# Substitutions in an antibody Fv against a deazaflavin-dependent oxidoreductase

The starting design was an antibody Fv modelled across a glycine-rich loop and nearby helices of a bacterial deazaflavin-dependent oxidoreductase (nitroreductase family). All structures and effects on binding were computed, not measured.

Target sequence: MSEQQDFNRSVIEEFRANGGRVGGPLAGAELVLVTHTGARTGRTLTTPLGHFRVGDEVVVVAANRGSARHPSWYHNLVANPSVTVEDGESTYAATAVVAQGAERARLWEAIAGSRPFFRDFQEKAGAREIPVVVLRRT

Starting design: VH: QVQLQESGPGLVKPSQTLSLTCSFSGFSLYMDYSSDGWIRQPSGKGLEWLAHIAFFDKTDYNPSLKSRLTISKDTSKNQVSLKITSVTAADTAVYFCAHMSYLTSGFAYWGQGTLVTVSS VL: DIQMTQSTSSLSASVGDRVTITCRASQSIGSWLNWYQQKPGKAVKLLIYYASNLQSGVPSRFSGSGSGTDYTLTISSLQQEDFATYFCQQTRNIPFTFGQGTKLEIK

This is the structural model for those sequences.
Amino acid sequence: MSEQQDFNRSVIEEFRANGGRVGGPLAGAELVLVTHTGARTGRTLTTPLGHFRVGDEVVVVAANRGSARHPSWYHNLVANPSVTVEDGESTYAATAVVAQGAERARLWEAIAGSRPFFRDFQEKAGAREIPVVVLRRT
Amino acid sequence: QVQLQESGPGLVKPSQTLSLTCSFSGFSLYMDYSSDGWIRQPSGKGLEWLAHIAFFDKTDYNPSLKSRLTISKDTSKNQVSLKITSVTAADTAVYFCAHMSYLTSGFAYWGQGTLVTVSS
Amino acid sequence: DIQMTQSTSSLSASVGDRVTITCRASQSIGSWLNWYQQKPGKAVKLLIYYASNLQSGVPSRFSGSGSGTDYTLTISSLQQEDFATYFCQQTRNIPFTFGQGTKLEIK
């Protein structure tokens, strides 16, 4: 928990200082910063997330390393879908929309097709269907 | 205990494809926020990073060799492989595989290396 | 590409000496700098990561410092087992580049 918070803080600082680029094991990563509201606490939180572009849409995947549980940021986005996105040097308001049905299937296949790693996470997650979340600019 | 072991052909003729495999034990290649890669060292010379598979299976290559390199992962065998096409004598080196985790931010685990000689 | 330069290719020292090895990056690398030790016939060993963090199992006589473009590895009191070649590496940008190495030899 504290190591994850320290990691997130250092990534956020580096992201902001370098136009969205971060080094080390994340060198070359396609990251966004998502500022969201804690569902339980009401606190403002910023989380660095890997993102995917599918057509014109910015998509994040709530894989949580294949855990049977959703990540906290997913619950926050469901409770309050109004977020701020930092993408490169751009900052904009967005609505988090959880993809469902055919839209989810299309986005999942686009992402997991290019990153087969996500299929392994879905197997590990078992009954938890990994959410696919679109960040729609408002 | 984390261990990495390279396996390769030893001798390859010019213009052929060099194939290398790194076998991992003591952890699963399902860890995100890591880099599993290849580094080579010609005799008496320095280290050259070649390629890696990183978070979410993102692949990156050294641009100086990019068109000749292909890196791939087989999670069922816990292996990472590298192919180098159209080899020349300049590709003669000891080849290492190495693992960098988010927590260390450096390549904390290396194989012992495997020598590949490109010769007629 | 970010070029890493170790200005000294070979350095002679005696057991007990304080040794400093330097490394310079062609542009700022934000402390994404690692130090490695290599001995013939042995696996490469990580000593220092993120400029100043001591890797687990590495003796405390090793330390790293620096920021921006200029970095140093220090061995406070050289031991017999420390005679080896030392490489710096940046992991700020792909490709992850190494310095050419500094060979530390017995005087």

Residues are numbered sequentially along each chain, and binder positions are labelled VH or VL.

On the target loop, VH Met100 lay against Gly24 and Pro25, VL Ile94 and Phe96 met Ala27, and VL Thr91 shared a backbone hydrogen bond with Gly24. VL Trp32 and Arg92 engaged target Glu14. Elsewhere, VH Tyr102 rested on target Phe7, VH Phe56 and Asp57 reached target Phe117, and VH Asp32 formed a salt bridge with target Arg65. Each trial began from the best design so far, the parent.

## Trial 1: VH Tyr30 to Val

Changing VH Tyr30 to Val was predicted to be harmless. Valine settled against target Phe121, which tyrosine had only grazed, but the closer contact brought no evident benefit and was not kept.

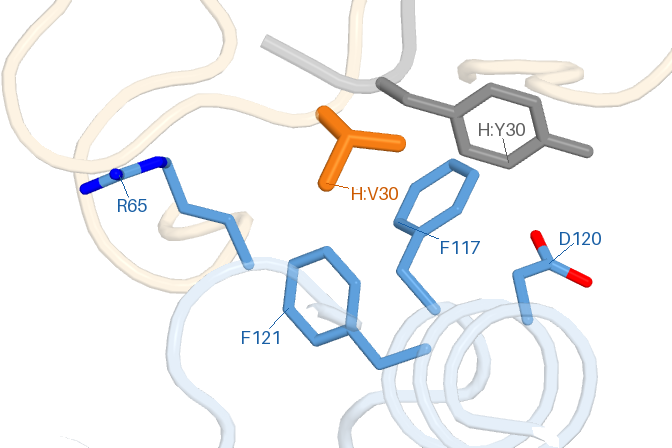
VH Tyr30 (gray) to Val (orange), with target Arg65, Phe117, Asp120 and Phe121 in blue. In every panel, a dashed line is a polar contact in that particular model; a bond that most other predictions lack is treated as absent in the text.

## Trial 2: VH Asp32 to Ser and Met100 to Ile

With VH Asp32 changed to Ser and VH Met100 to Ile, computed binding went down sharply. The variant could not be placed reliably and was discarded. Serine cannot keep the salt bridge to target Arg65, and branched isoleucine may fit target Gly24 and Pro25 poorly; either could have been responsible.

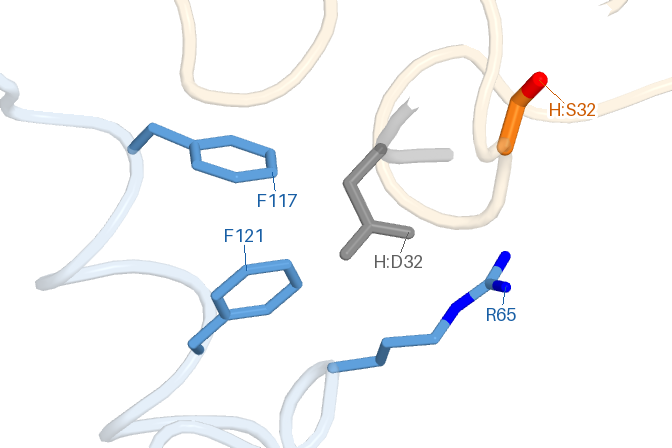
VH Asp32 to Ser, overlaid on the parent's pose, with target Arg65, Phe117 and Phe121.

## Trial 3: VH Ala54 to Leu and Phe55 to Tyr

Substituting VH Ala54 to Leu and VH Phe55 to Tyr improved the modelled interface, and both were carried forward. Alanine had skimmed target Pro25, whereas the longer leucine reached target Ala29. The ring at VH 55 left target Leu26 and Ala29 for marginal contact with Phe117 and Phe121. Leucine may therefore have taken over nonpolar packing on the loop.

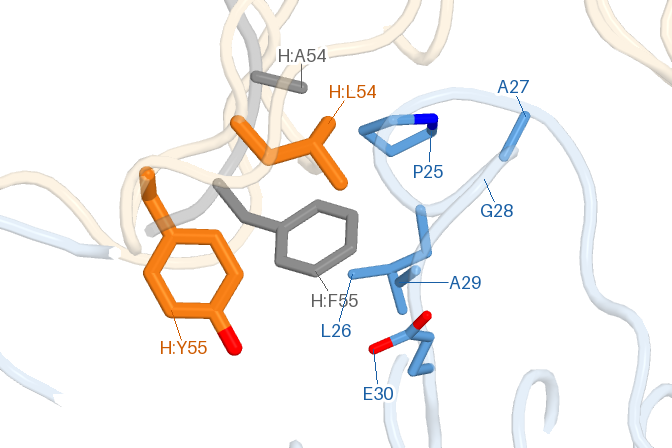
VH Ala54 to Leu and Phe55 to Tyr, with target Pro25 through Glu30.

## Trial 4: VH Tyr33 to Leu, Leu54 to Thr and Asp60 to Arg

The variant combining VH Tyr33 to Leu, Leu54 to Thr and Asp60 to Arg was expected to be a much weaker binder and was dropped. In the parent, VH Tyr33 had covered target Gln4, Phe7 and Leu26, and VH Leu54 had met target Ala29. Reduced packing, or a bulky arginine near the loop, could explain the loss, but no dependable pose emerged.

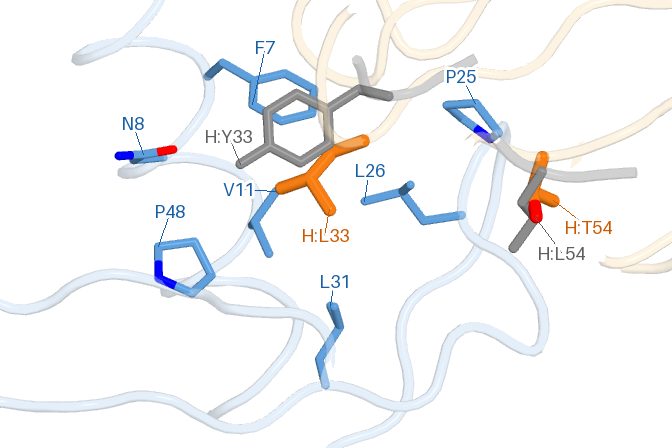
VH Tyr33 to Leu and Leu54 to Thr, with target Phe7, Asn8, Pro25 and Leu26.

## Trial 5: VH Phe56 to Ile and VL Trp32 to Thr

When VH Phe56 became Ile and VL Trp32 became Thr, predicted affinity fell steeply, and the parent stood. The phenylalanine had contacted target Phe52 and Phe118, while the tryptophan had hydrogen-bonded to target Glu14 and covered Gly23 and Gly24. Smaller, branched side chains perhaps lacked the reach, although the variant's placement was too uncertain to tell.

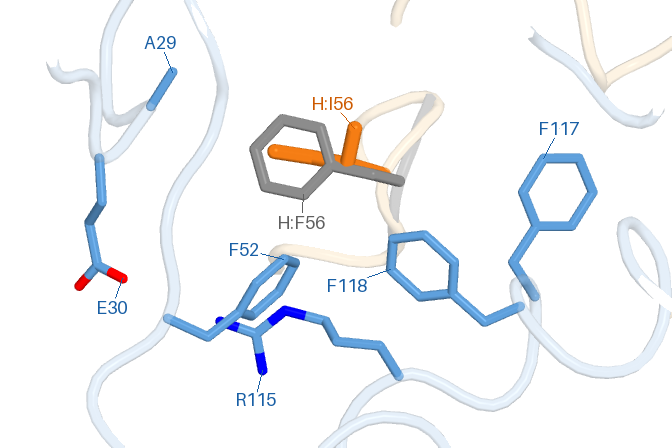
VH Phe56 to Ile, overlaid on the parent's pose, with target Phe52, Phe117 and Phe118.

## Trial 6: VH Ser35 to Leu and Ser101 to Val

After VH Ser35 was changed to Leu and VH Ser101 to Val, the modelled interface deteriorated greatly, and neither was kept. Both serines had just reached target Pro25; leucine found no stable partner, and valine only brushed target Glu3. The Fv shifted, breaking the salt bridge to target Arg65, which suggested too little room for one or both larger side chains.

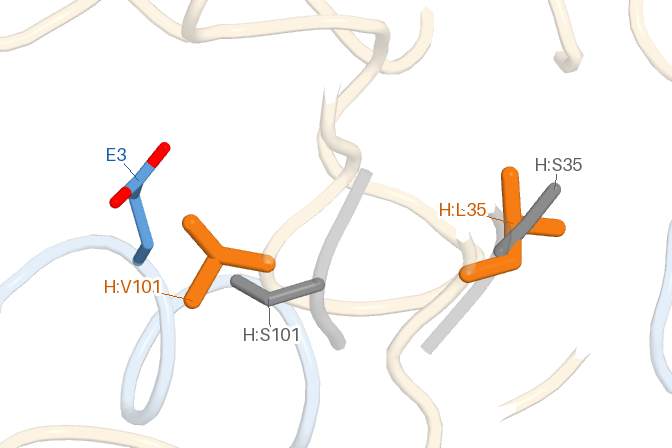
VH Ser35 to Leu and Ser101 to Val, with target Glu3 and the parent overlaid on the new pose.

## Trial 7: VH Asp60 to Asn

The substitution of VH Asp60 to Asn was predicted to be helpful and entered the parent. Aspartate had made only glancing contact with target Ala27 and Gly28. Asparagine sat against Gly28 and hydrogen-bonded to its backbone, while VH Lys58 lost its own bond there. An amide can donate hydrogen bonds as a carboxylate cannot, which probably suited this exposed backbone.

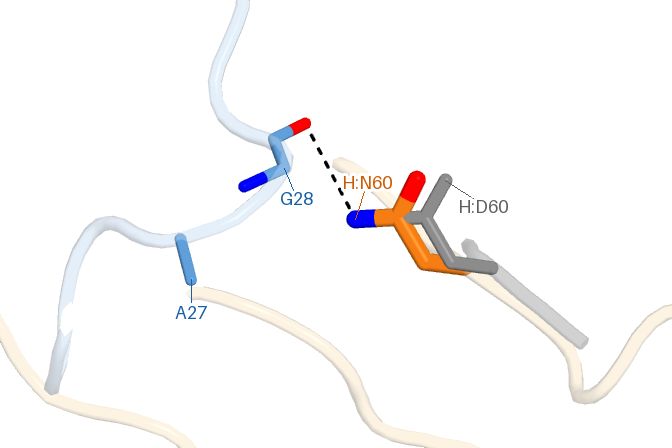
VH Asp60 to Asn, with target Ala27 and Gly28.

## Trial 8: VL Ile29 to Val, Trp32 to Arg and Ile94 to Val

With VL Ile29 to Val, Trp32 to Arg and Ile94 to Val, predicted affinity rose, and the variant became the parent. Arginine replaced tryptophan's hydrogen bond to target Glu14 with a salt bridge and still lay along target Gly23 and Gly24, although VL Arg92 lost its bridge to that glutamate. VL 29 remained without a stable contact, and VL 94 stayed on target Ala27 and Gly28. The new charge pair was a plausible cause but was not tested alone.

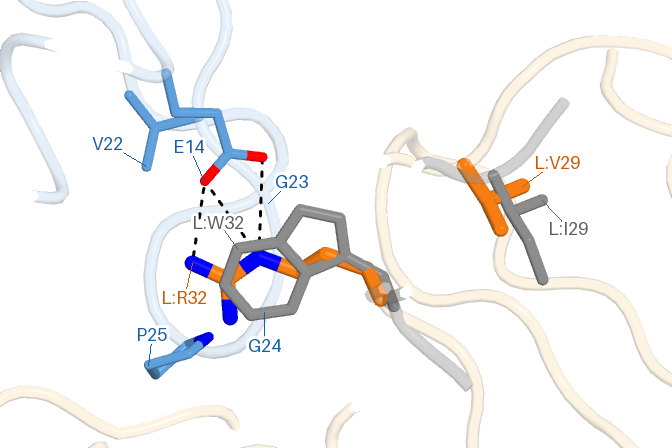
VL Trp32 to Arg and Ile29 to Val, with target Glu14 and Val22 through Pro25.

## Trial 9: VH Tyr30 to Ser

Changing VH Tyr30 to Ser left computed binding about level, so the parent was retained. Contact moved from target Lys124 to Phe117. As with valine earlier, the ring appeared dispensable.

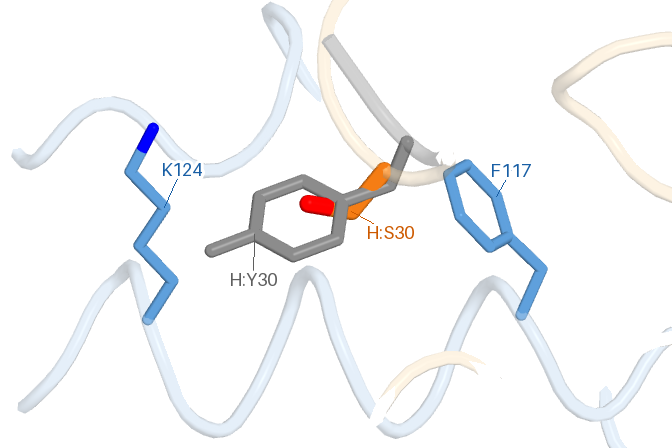
VH Tyr30 to Ser, with target Phe117 and Lys124.

## Trial 10: VH Tyr55 to Phe

Reverting VH Tyr55 to Phe was predicted to be harmless, and tyrosine stayed. Either ring only skimmed target Phe117 and Phe121. The hydroxyl thus seemed unimportant, pointing to VH Leu54 as the likelier source of the gain in trial 3.

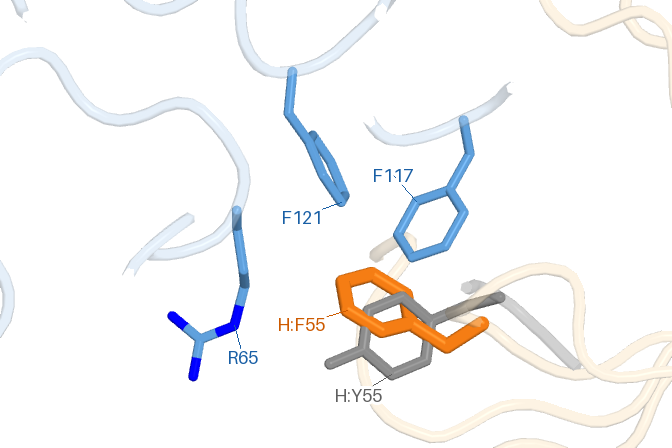
VH Tyr55 to Phe, with target Arg65, Phe117 and Phe121.

## Trial 11: VH Tyr33 to Trp

On changing VH Tyr33 to Trp, predicted affinity held steady, and the parent was unchanged. Both rings lay against target Phe7 and Leu26, so the larger one apparently did the same job.

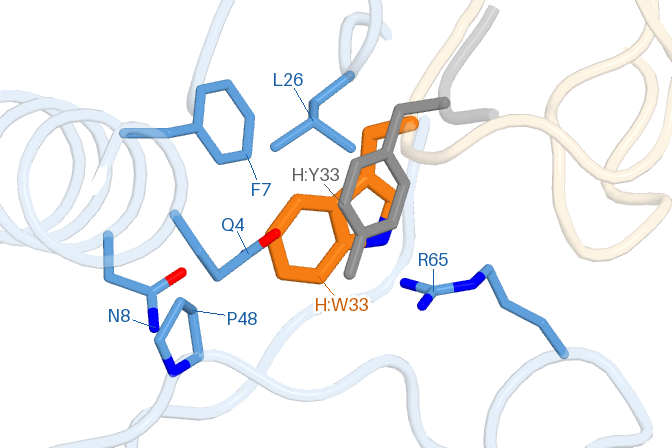
VH Tyr33 to Trp, with target Gln4, Phe7, Leu26 and Arg65.

## Trial 12: VH Tyr30 to Ser and VL Thr91 to Ser

Pairing VH Tyr30 to Ser with VL Thr91 to Ser made little difference to computed binding, and neither was adopted. VH 30 traded target Lys124 for a faint contact with Phe117. VL 91 kept its bond to target Gly24, presumably because that bond used only backbone atoms.

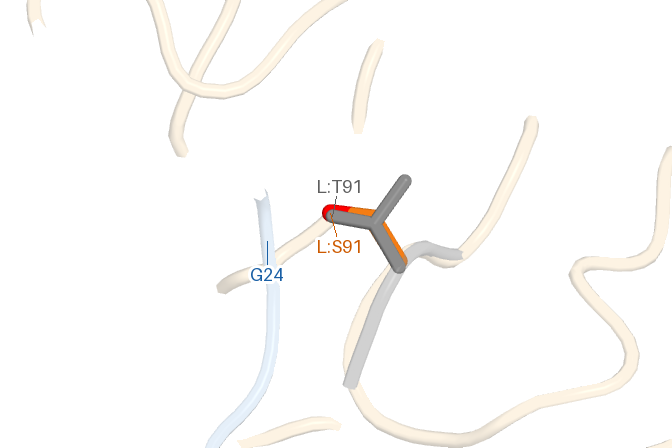
VL Thr91 to Ser, with target Gly24.

## Trial 13: VH Tyr55 to Glu, VH Met100 to His and VL Asn93 to Val

Together, VH Tyr55 to Glu, VH Met100 to His and VL Asn93 to Val were predicted to be harmful and were set aside. Glutamate hardly reached target Arg65, and histidine preserved methionine's contacts with target Gly24 and Pro25. Valine lost asparagine's hydrogen bond to target Asn18, a possible cause that could not be separated from the other changes.

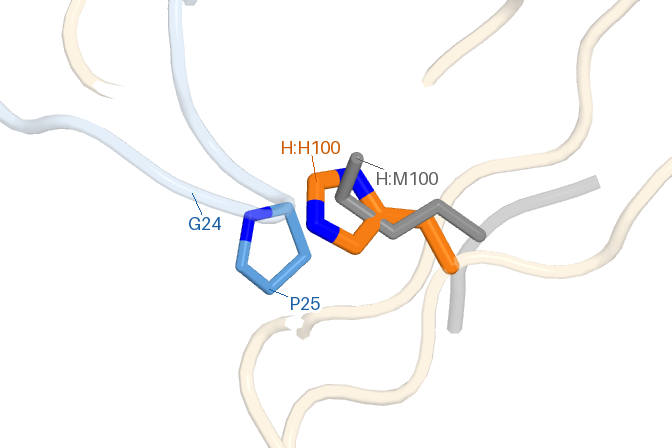
VH Met100 to His, with target Gly24 and Pro25.

## Trial 14: VH Phe56 to Trp

The VH Phe56 to Trp variant was expected to bind about as well as the parent and did not replace it. The ring moved from target Ala29 and Phe117 to Leu31 and Gly50, perhaps exchanging one nonpolar patch for a comparable one.

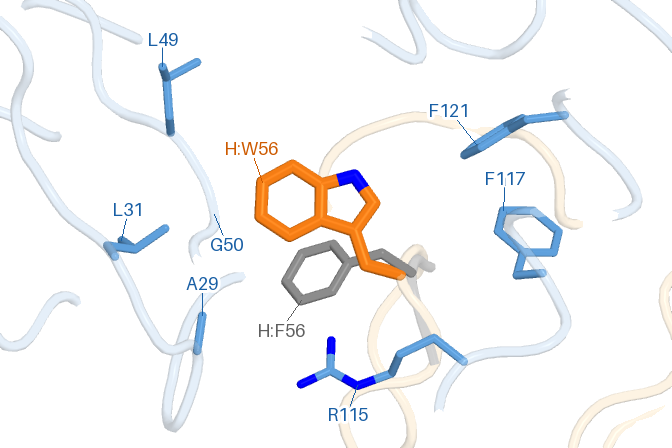
VH Phe56 to Trp, with target Ala29, Leu31, Gly50 and Phe117.

## Trial 15: VH His52 to Phe and Asn60 to Gly

Substituting VH His52 to Phe and VH Asn60 to Gly sent computed binding far down, and the pair was rejected. Both original residues had hydrogen-bonded to the backbone of target Ala27. Neither replacement held a lasting contact, and the Fv shifted, suggesting that one or both polar side chains had anchored the loop.

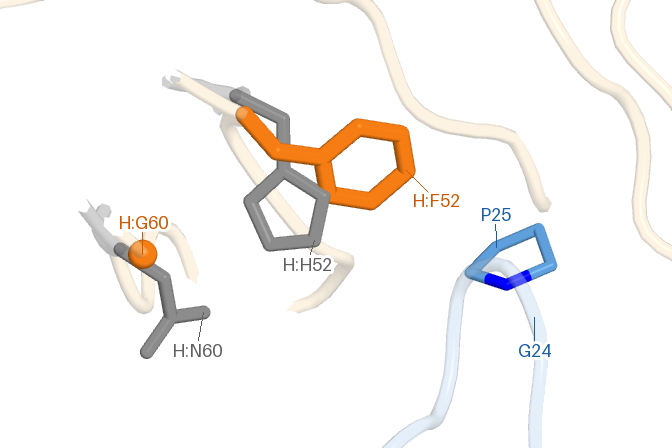
VH His52 to Phe and Asn60 to Gly, with target Gly24 and Pro25 and the parent overlaid on the new pose.

## Trial 16: VH Tyr30 to Val, VH Leu103 to Phe and VL Thr91 to Glu

With VH Tyr30 to Val, VH Leu103 to Phe and VL Thr91 to Glu, predicted affinity scarcely moved, and the parent remained. Phenylalanine met target Glu3, Gln4 and Phe7, where leucine had only grazed Glu3, and glutamate kept the backbone bond to target Gly24. However, valine had no stable partner and VH Tyr33 left target Phe7 and Leu26, so gains and losses may have cancelled.

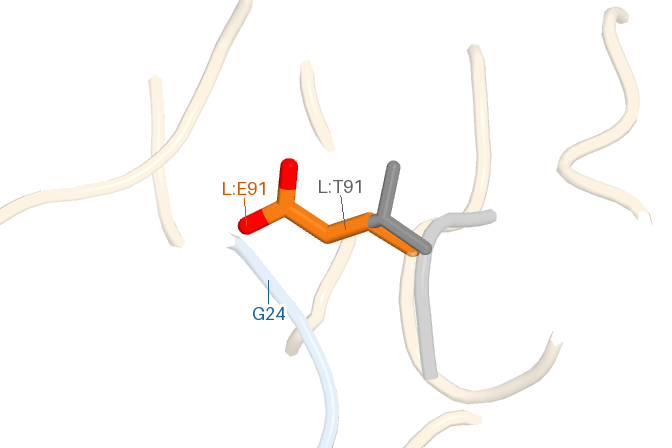
VL Thr91 to Glu, with target Gly24.

## The final design and what the predictions favored

The best design came from trial 8 and carried VH Leu54, Tyr55 and Asn60 with VL Val29, Arg32 and Val94. It was expected to be a much stronger binder than the starting design, although its interface was modelled with only moderate confidence.

Final design: VH: QVQLQESGPGLVKPSQTLSLTCSFSGFSLYMDYSSDGWIRQPSGKGLEWLAHILYFDKTNYNPSLKSRLTISKDTSKNQVSLKITSVTAADTAVYFCAHMSYLTSGFAYWGQGTLVTVSS VL: DIQMTQSTSSLSASVGDRVTITCRASQSVGSRLNWYQQKPGKAVKLLIYYASNLQSGVPSRFSGSGSGTDYTLTISSLQQEDFATYFCQQTRNVPFTFGQGTKLEIK

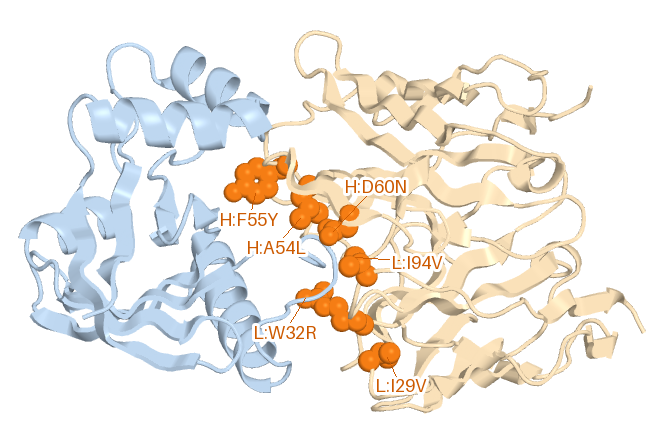
The final complex, with the target pale blue, the binder pale orange and side chains that differ from the start as orange spheres.

The predictions favored a close grip on the target loop from Gly23 to Ala29. This meant hydrogen-bonding side chains at VH 52 and 60, with Asn preferred over Asp at VH 60, and nonpolar packing from VH Leu54 and VL Val94 and Phe96. Beside the loop, the favored design had a long hydrogen-bond donor at VL 32 for target Glu14 and polar residues at VL 92 and 93 for target Asn18. Aromatic rings suited VH 33 and 56, with no gain from tryptophan, while VH 30 and VL 91 tolerated varied side chains.

The predictions argued against enlarging VH Ser35 and Ser101, removing the polar groups at VH 52 and 60 or the charge at VH 32, and placing smaller branched residues at VH 33, VH 56 or VL 32. Each of these cautions came from combined substitutions, so the individual contributions remained uncertain.